A nanobody against the Akkermansia UPF0102 protein AMLFYP55_00337

A tryptophan on a helix was the landmark of our site on AMLFYP55_00337, a UPF0102 protein from Akkermansia. The site also took in a second tryptophan, in a loop, and several arginines.

The target: MYGELAAASFLRGEGFSVLRRNWRPVRGGELDLVCRDGNCLVFVEVKTRTGNSYGGARRAVDARKRALIRRGAAEWLRQLPEPVPSRYDIVEVLYREGKPPEFRHIRGAFREKDLPAS

The starting nanobody: EVQLVESGGGLVQPGGSLTLSCAASGSTSGILVMAWYRQAPGKKRELVAEIFRTGTASYMDSVKGRFTISRDNAKNSVYLQMNSLRAEDTAVYYCAANKTPVDEDNFEHWGQGTLVTVSS

Every structure here was predicted, and every binding outcome was computed from those models rather than measured. Residues are numbered sequentially along each chain, not by an antibody scheme.

At the start, the binder's CDR2 rested F52 on target W76 and Q79, hydrogen bonded to the helix through T54 and T56, and met target V26 through A57 and Y59. From CDR3, P101 lay against target W76 and L80. Binder E50 and D61 formed salt bridges with target R20 and R24, respectively. Each mutant was made from, and compared with, the best design so far, which I'll call the reference.

1. Taken alone, the L32Y mutant was predicted to bind far less tightly than the reference. In CDR1, the binder's L32 had leaned on target Q79, and with tyrosine there the model found no reliable placement for the nanobody. The larger ring may have been too much for a spot that held a leucine.

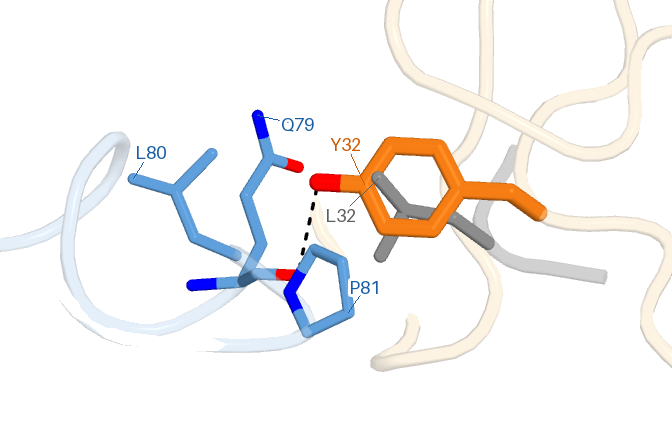
L32Y beside target Q79, L80 and P81, with the old side chain in gray, the new one in orange and the target's residues in blue. Throughout, dashed lines are the polar contacts of just the one model drawn; some don't hold up in repeat predictions, and the text doesn't count them.

2. Predicted binding after Y59P/F107Y was, tentatively, reduced. Binder Y59 had covered target V26, while F107 had only grazed target R20. The mutant's pose was uncertain. I would suspect the proline, which removes both an aromatic ring and a backbone hydrogen bond donor, but neither mutation was tried separately.

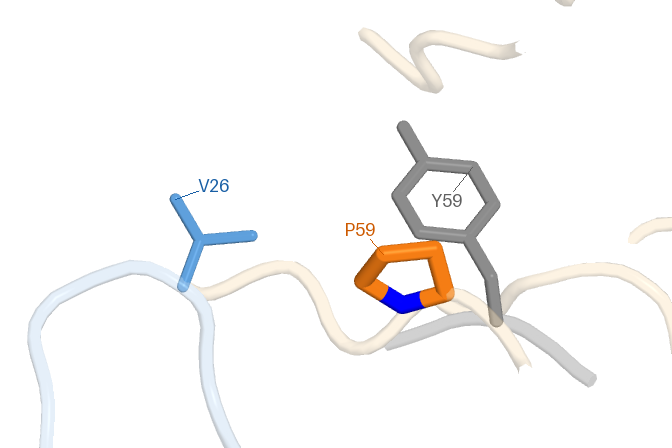
Y59P next to target V26.

3. For F52T, the computed verdict was a severely impaired binder. The binder's phenylalanine had lain against W76 and Q79 on the target helix, and the threonine mutant had no dependable pose. A short, partly polar side chain presumably could not replace that broad nonpolar face.

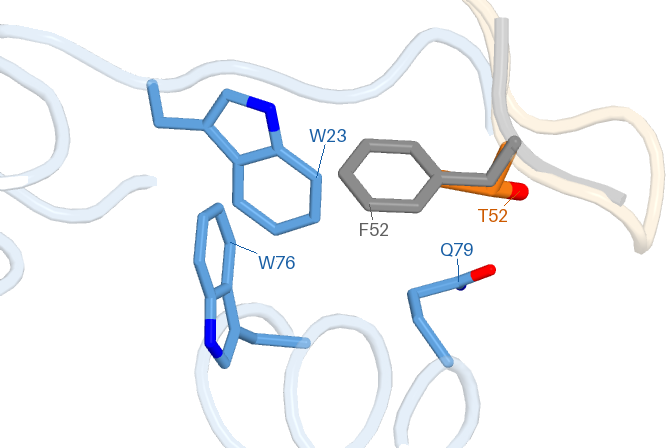
F52T, laid onto the reference pose, with target W23, W76 and Q79.

4. With P101L swapped in, the binder was predicted to bind much like the reference. Leucine touched target W76 and L80, just as proline had, which suggested that this CDR3 position did not depend on proline's rigid ring. With no clear gain, the mutation was not kept.

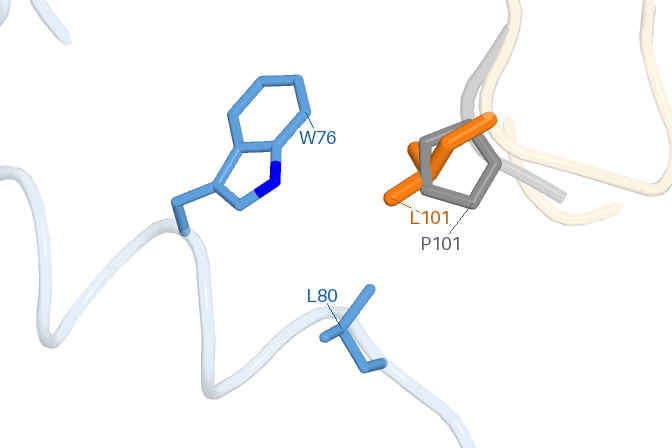
P101L against target W76 and L80.

5. The P101L/V102S mutant was expected to bind about as tightly as the reference. Leucine again met target W76 and L80, and serine preserved valine's hydrogen bond to target R20. That bond used the backbone, which may explain why the side chain could change. Binder T56 also gained a hydrogen bond to target R78, but the reference stayed as it was.

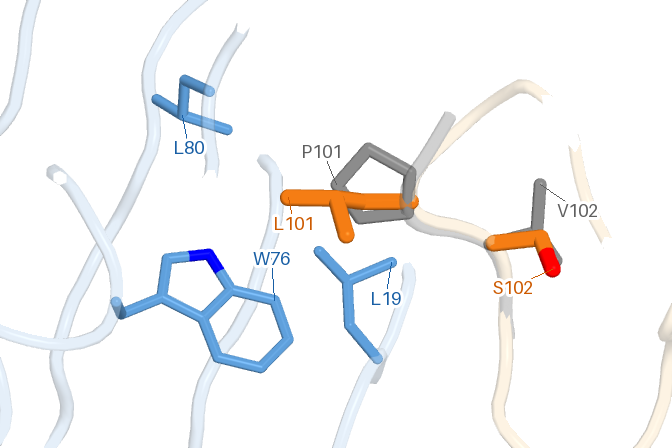
P101L/V102S with target L19, W76 and L80.

6. After P101A, modelled binding appeared reduced. Proline's contacts with target W76 and L80 gave way to a complex that could not be placed with confidence. Since leucine had been tolerated, the likely problem was that alanine's single methyl group offered too little nonpolar surface.

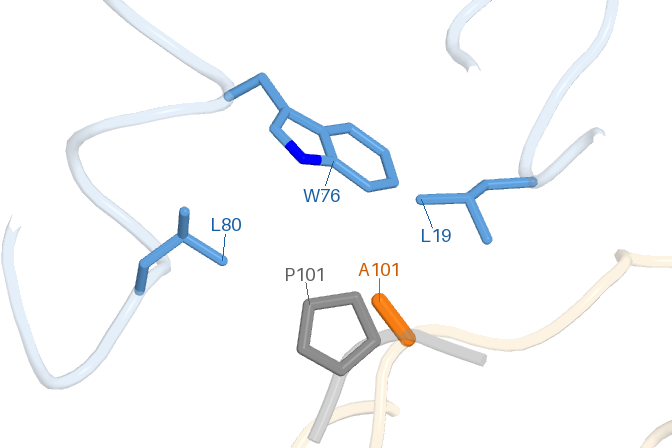
P101A near target L19, W76 and L80.

7. The prediction for P101Y was a greatly impaired binder. Tyrosine replaced the proline that had sat on target W76 and L80, and no trustworthy pose emerged. Adding surface was evidently not enough, and a long, flat ring with a hydroxyl may have been the wrong shape for this patch.

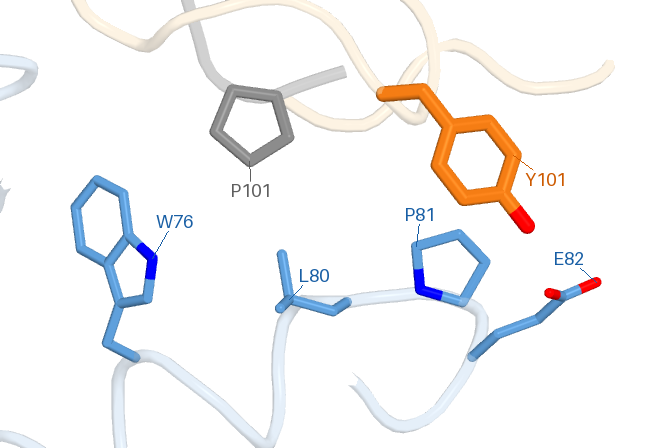
P101Y, superimposed on the reference pose, with target W76, L80, P81 and E82.

8. With P101Y/V102W in place, the nanobody ended up a far weaker binder in the model. Neither the packing on target W76 and L80 nor the backbone bond to target R20 could be confirmed. The tyrosine alone had already caused a large drop, so we learned little about tryptophan at binder position 102.

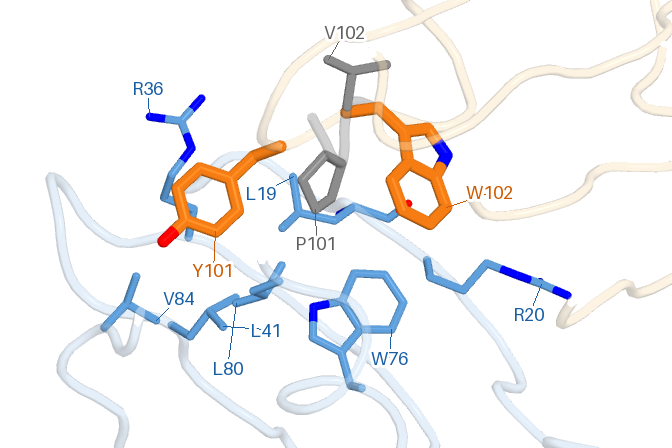
P101Y/V102W among target L19, R20, R36, W76 and L80.

9. On its own, A57T was predicted to bind about as tightly as the reference, and it was not retained. Both alanine and threonine made a backbone-to-backbone hydrogen bond with target V26, an interaction that needs no particular side chain. Binder F52 picked up a contact with target W23, without evident benefit.

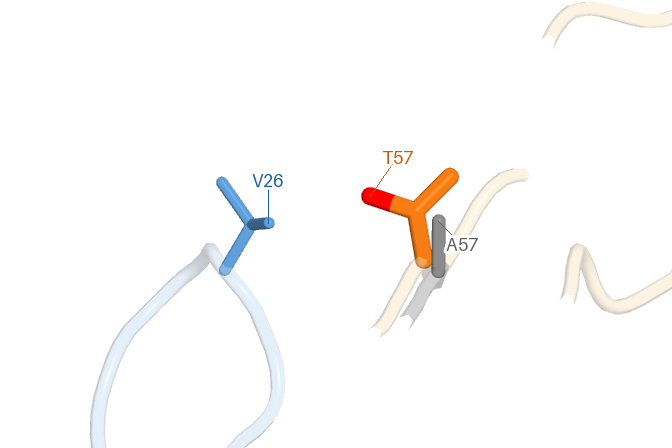
A57T beside target V26.

10. Computed binding after F52S/T56N looked sharply reduced. Binder F52 had covered target W76 and Q79, while T56 had touched target W23 and E75 and hydrogen bonded to E75 and Q79. The mutant had no settled pose. Losing the ring might have been enough, as in F52T, so the asparagine's share remained unknown.

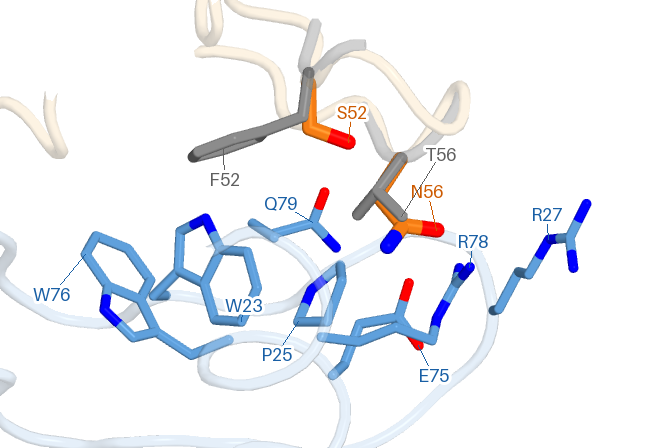
F52S/T56N, laid onto the reference pose, with target W23, E75, W76 and Q79.

11. For F52H, the modelled verdict was a badly impaired binder. Histidine kept a flat ring at the position that had faced target W76 and Q79, yet the nanobody could not be reliably positioned. Histidine is smaller and more polar than phenylalanine, so I would infer that aromatic character alone did not suffice.

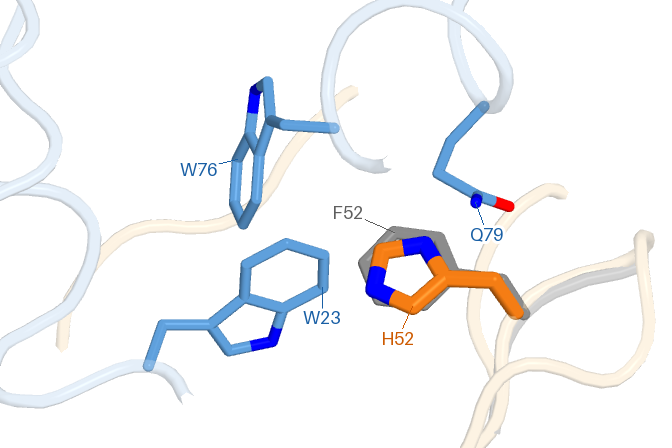
F52H, overlaid on the reference pose, with target W23, W76 and Q79.

12. Swapping in F52T/T56K gave a much weaker predicted binder. Lysine might in principle have paired with target E75, to which binder T56 had hydrogen bonded, but there was no credible pose to show it. Whatever the lysine did, it did not make up for removing the ring from target W76 and Q79.

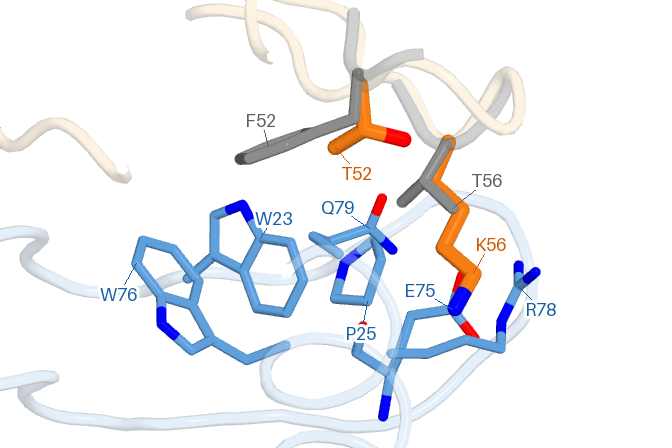
F52T/T56K, placed on the reference pose, with target W23, E75, W76, R78 and Q79.

13. The T56I/D103S mutant was expected to bind less tightly than the reference. Isoleucine lacks the hydroxyl with which binder T56 could bond to target E75 and Q79, whereas binder D103 had only brushed target V18, L19 and R20. The missing hydroxyl was a plausible cause, but with paired mutations and an uncertain pose, that remained a guess.

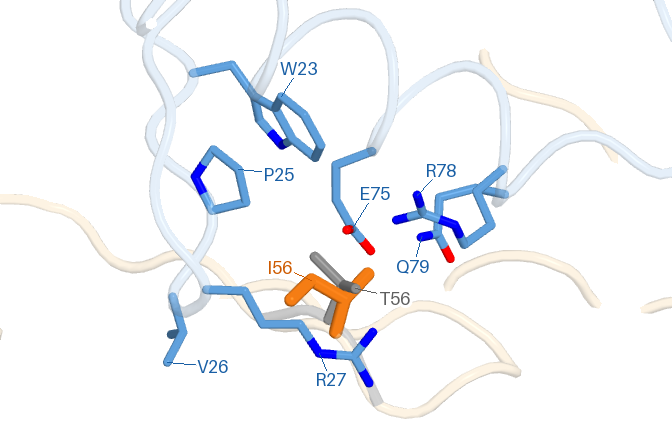
T56I surrounded by target W23, P25, E75, R78 and Q79.

14. Predicted binding after F52I appeared greatly reduced. Isoleucine was as nonpolar as the phenylalanine that had rested on target W76 and Q79, but it yielded no convincing complex. Together with the histidine result, this suggested that the position needed size, flatness and hydrophobicity at once.

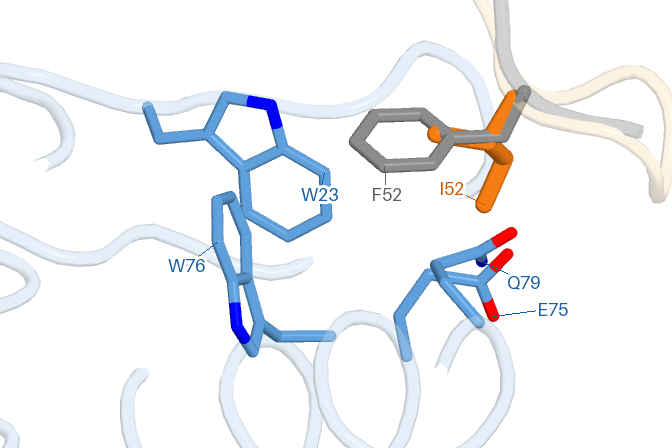
F52I, laid onto the reference pose, with target W23, E75, W76 and Q79.

15. For P101I, the computed verdict was a greatly improved binder, and it became the reference. Proline had touched target W76 and L80, while isoleucine touched only W76, so the contacts did not explain the gain. Isoleucine branches closer to the backbone than leucine does, and it may have fitted the tryptophan better or steadied CDR3.

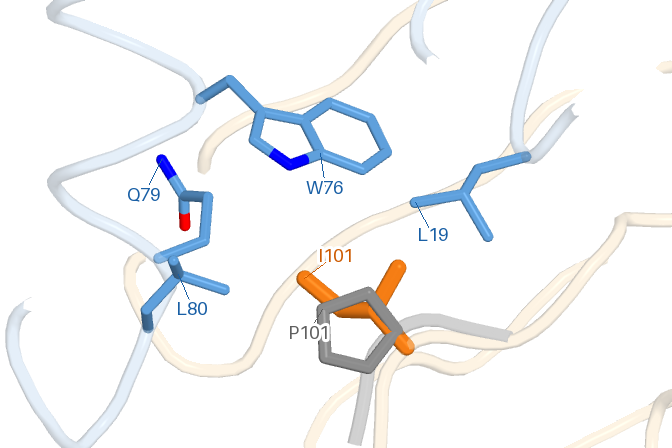
P101I with target L19, W76, Q79 and L80.

16. With A57L/V102P added on top of P101I, the nanobody ended up a stronger predicted binder, and both mutations were carried forward. Leucine kept the backbone bond to target V26 and added nonpolar packing against it. Proline kept the backbone bond to target R20. Nearby, binder D103 gained a salt bridge with target R36, and binder E104 a backbone bond with target V18. Proline may have held CDR3 against the target's strands, but neither mutation could be credited alone.

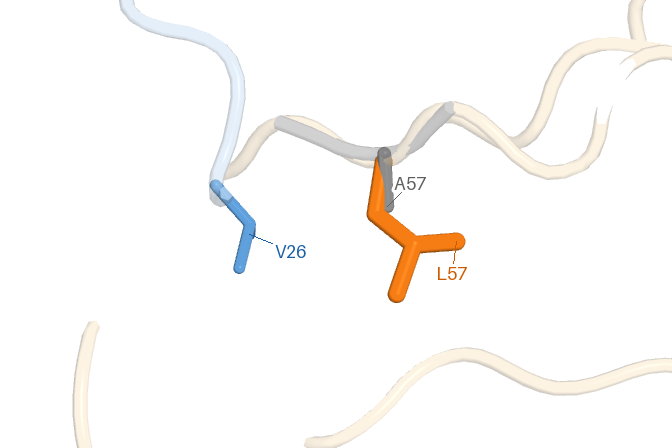
A57L next to target V26.

17. The T56H/E104V mutant was predicted to bind far less tightly than the new reference, and it was set aside. Histidine still touched target W23 but lost threonine's packing and hydrogen bonds with target E75 and Q79. Valine lay against target R20, giving up glutamate's salt bridge with target R21 and its backbone bonds with V18 and L19. Binder E50 also lost its hydrogen bond to target W23, and binder L57 came away from target V26. Either mutation could have started that wider loosening.

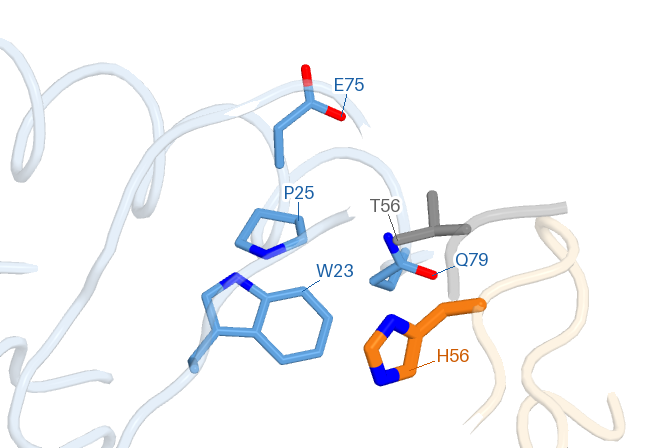
T56H with target W23, P25, E75 and Q79.

The best design overall was therefore A57L/P101I/V102P. It was predicted to bind far better than the starting nanobody, with an interface modelled at moderate confidence.

Its sequence: EVQLVESGGGLVQPGGSLTLSCAASGSTSGILVMAWYRQAPGKKRELVAEIFRTGTLSYMDSVKGRFTISRDNAKNSVYLQMNSLRAEDTAVYYCAANKTIPDEDNFEHWGQGTLVTVSS

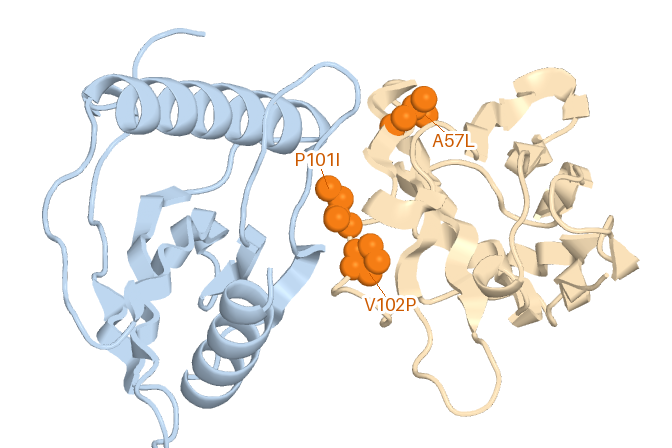
The whole final complex, with the target in pale blue, the binder in pale orange and the side chains changed by A57L/P101I/V102P as orange spheres.

So what did this target want from a binder? The predictions favored closely matched nonpolar side chains at its two tryptophans. At binder position 52, which finally lay against target W23 and Q79, that meant phenylalanine, since threonine, histidine and isoleucine each did far worse. At binder position 101, against target W76, it meant isoleucine. Proline and leucine were serviceable there, while small alanine and bulky tyrosine were residues to avoid. The predictions also preferred leucine to tyrosine at binder position 32.

Around that core, the evidence came mostly from paired mutations and was less direct. The favored binder kept a small hydrogen bonding residue, T56, at target E75 and Q79, and covered target V26 with L57 and Y59. In CDR3, P102 and E104 offered their backbones to the target's strand. Finally, it met the target's arginines with acidic side chains, pairing binder E50, D61, D103 and E104 with target R20, R24, R36 and R21, respectively, although none of those salt bridges was tested in isolation.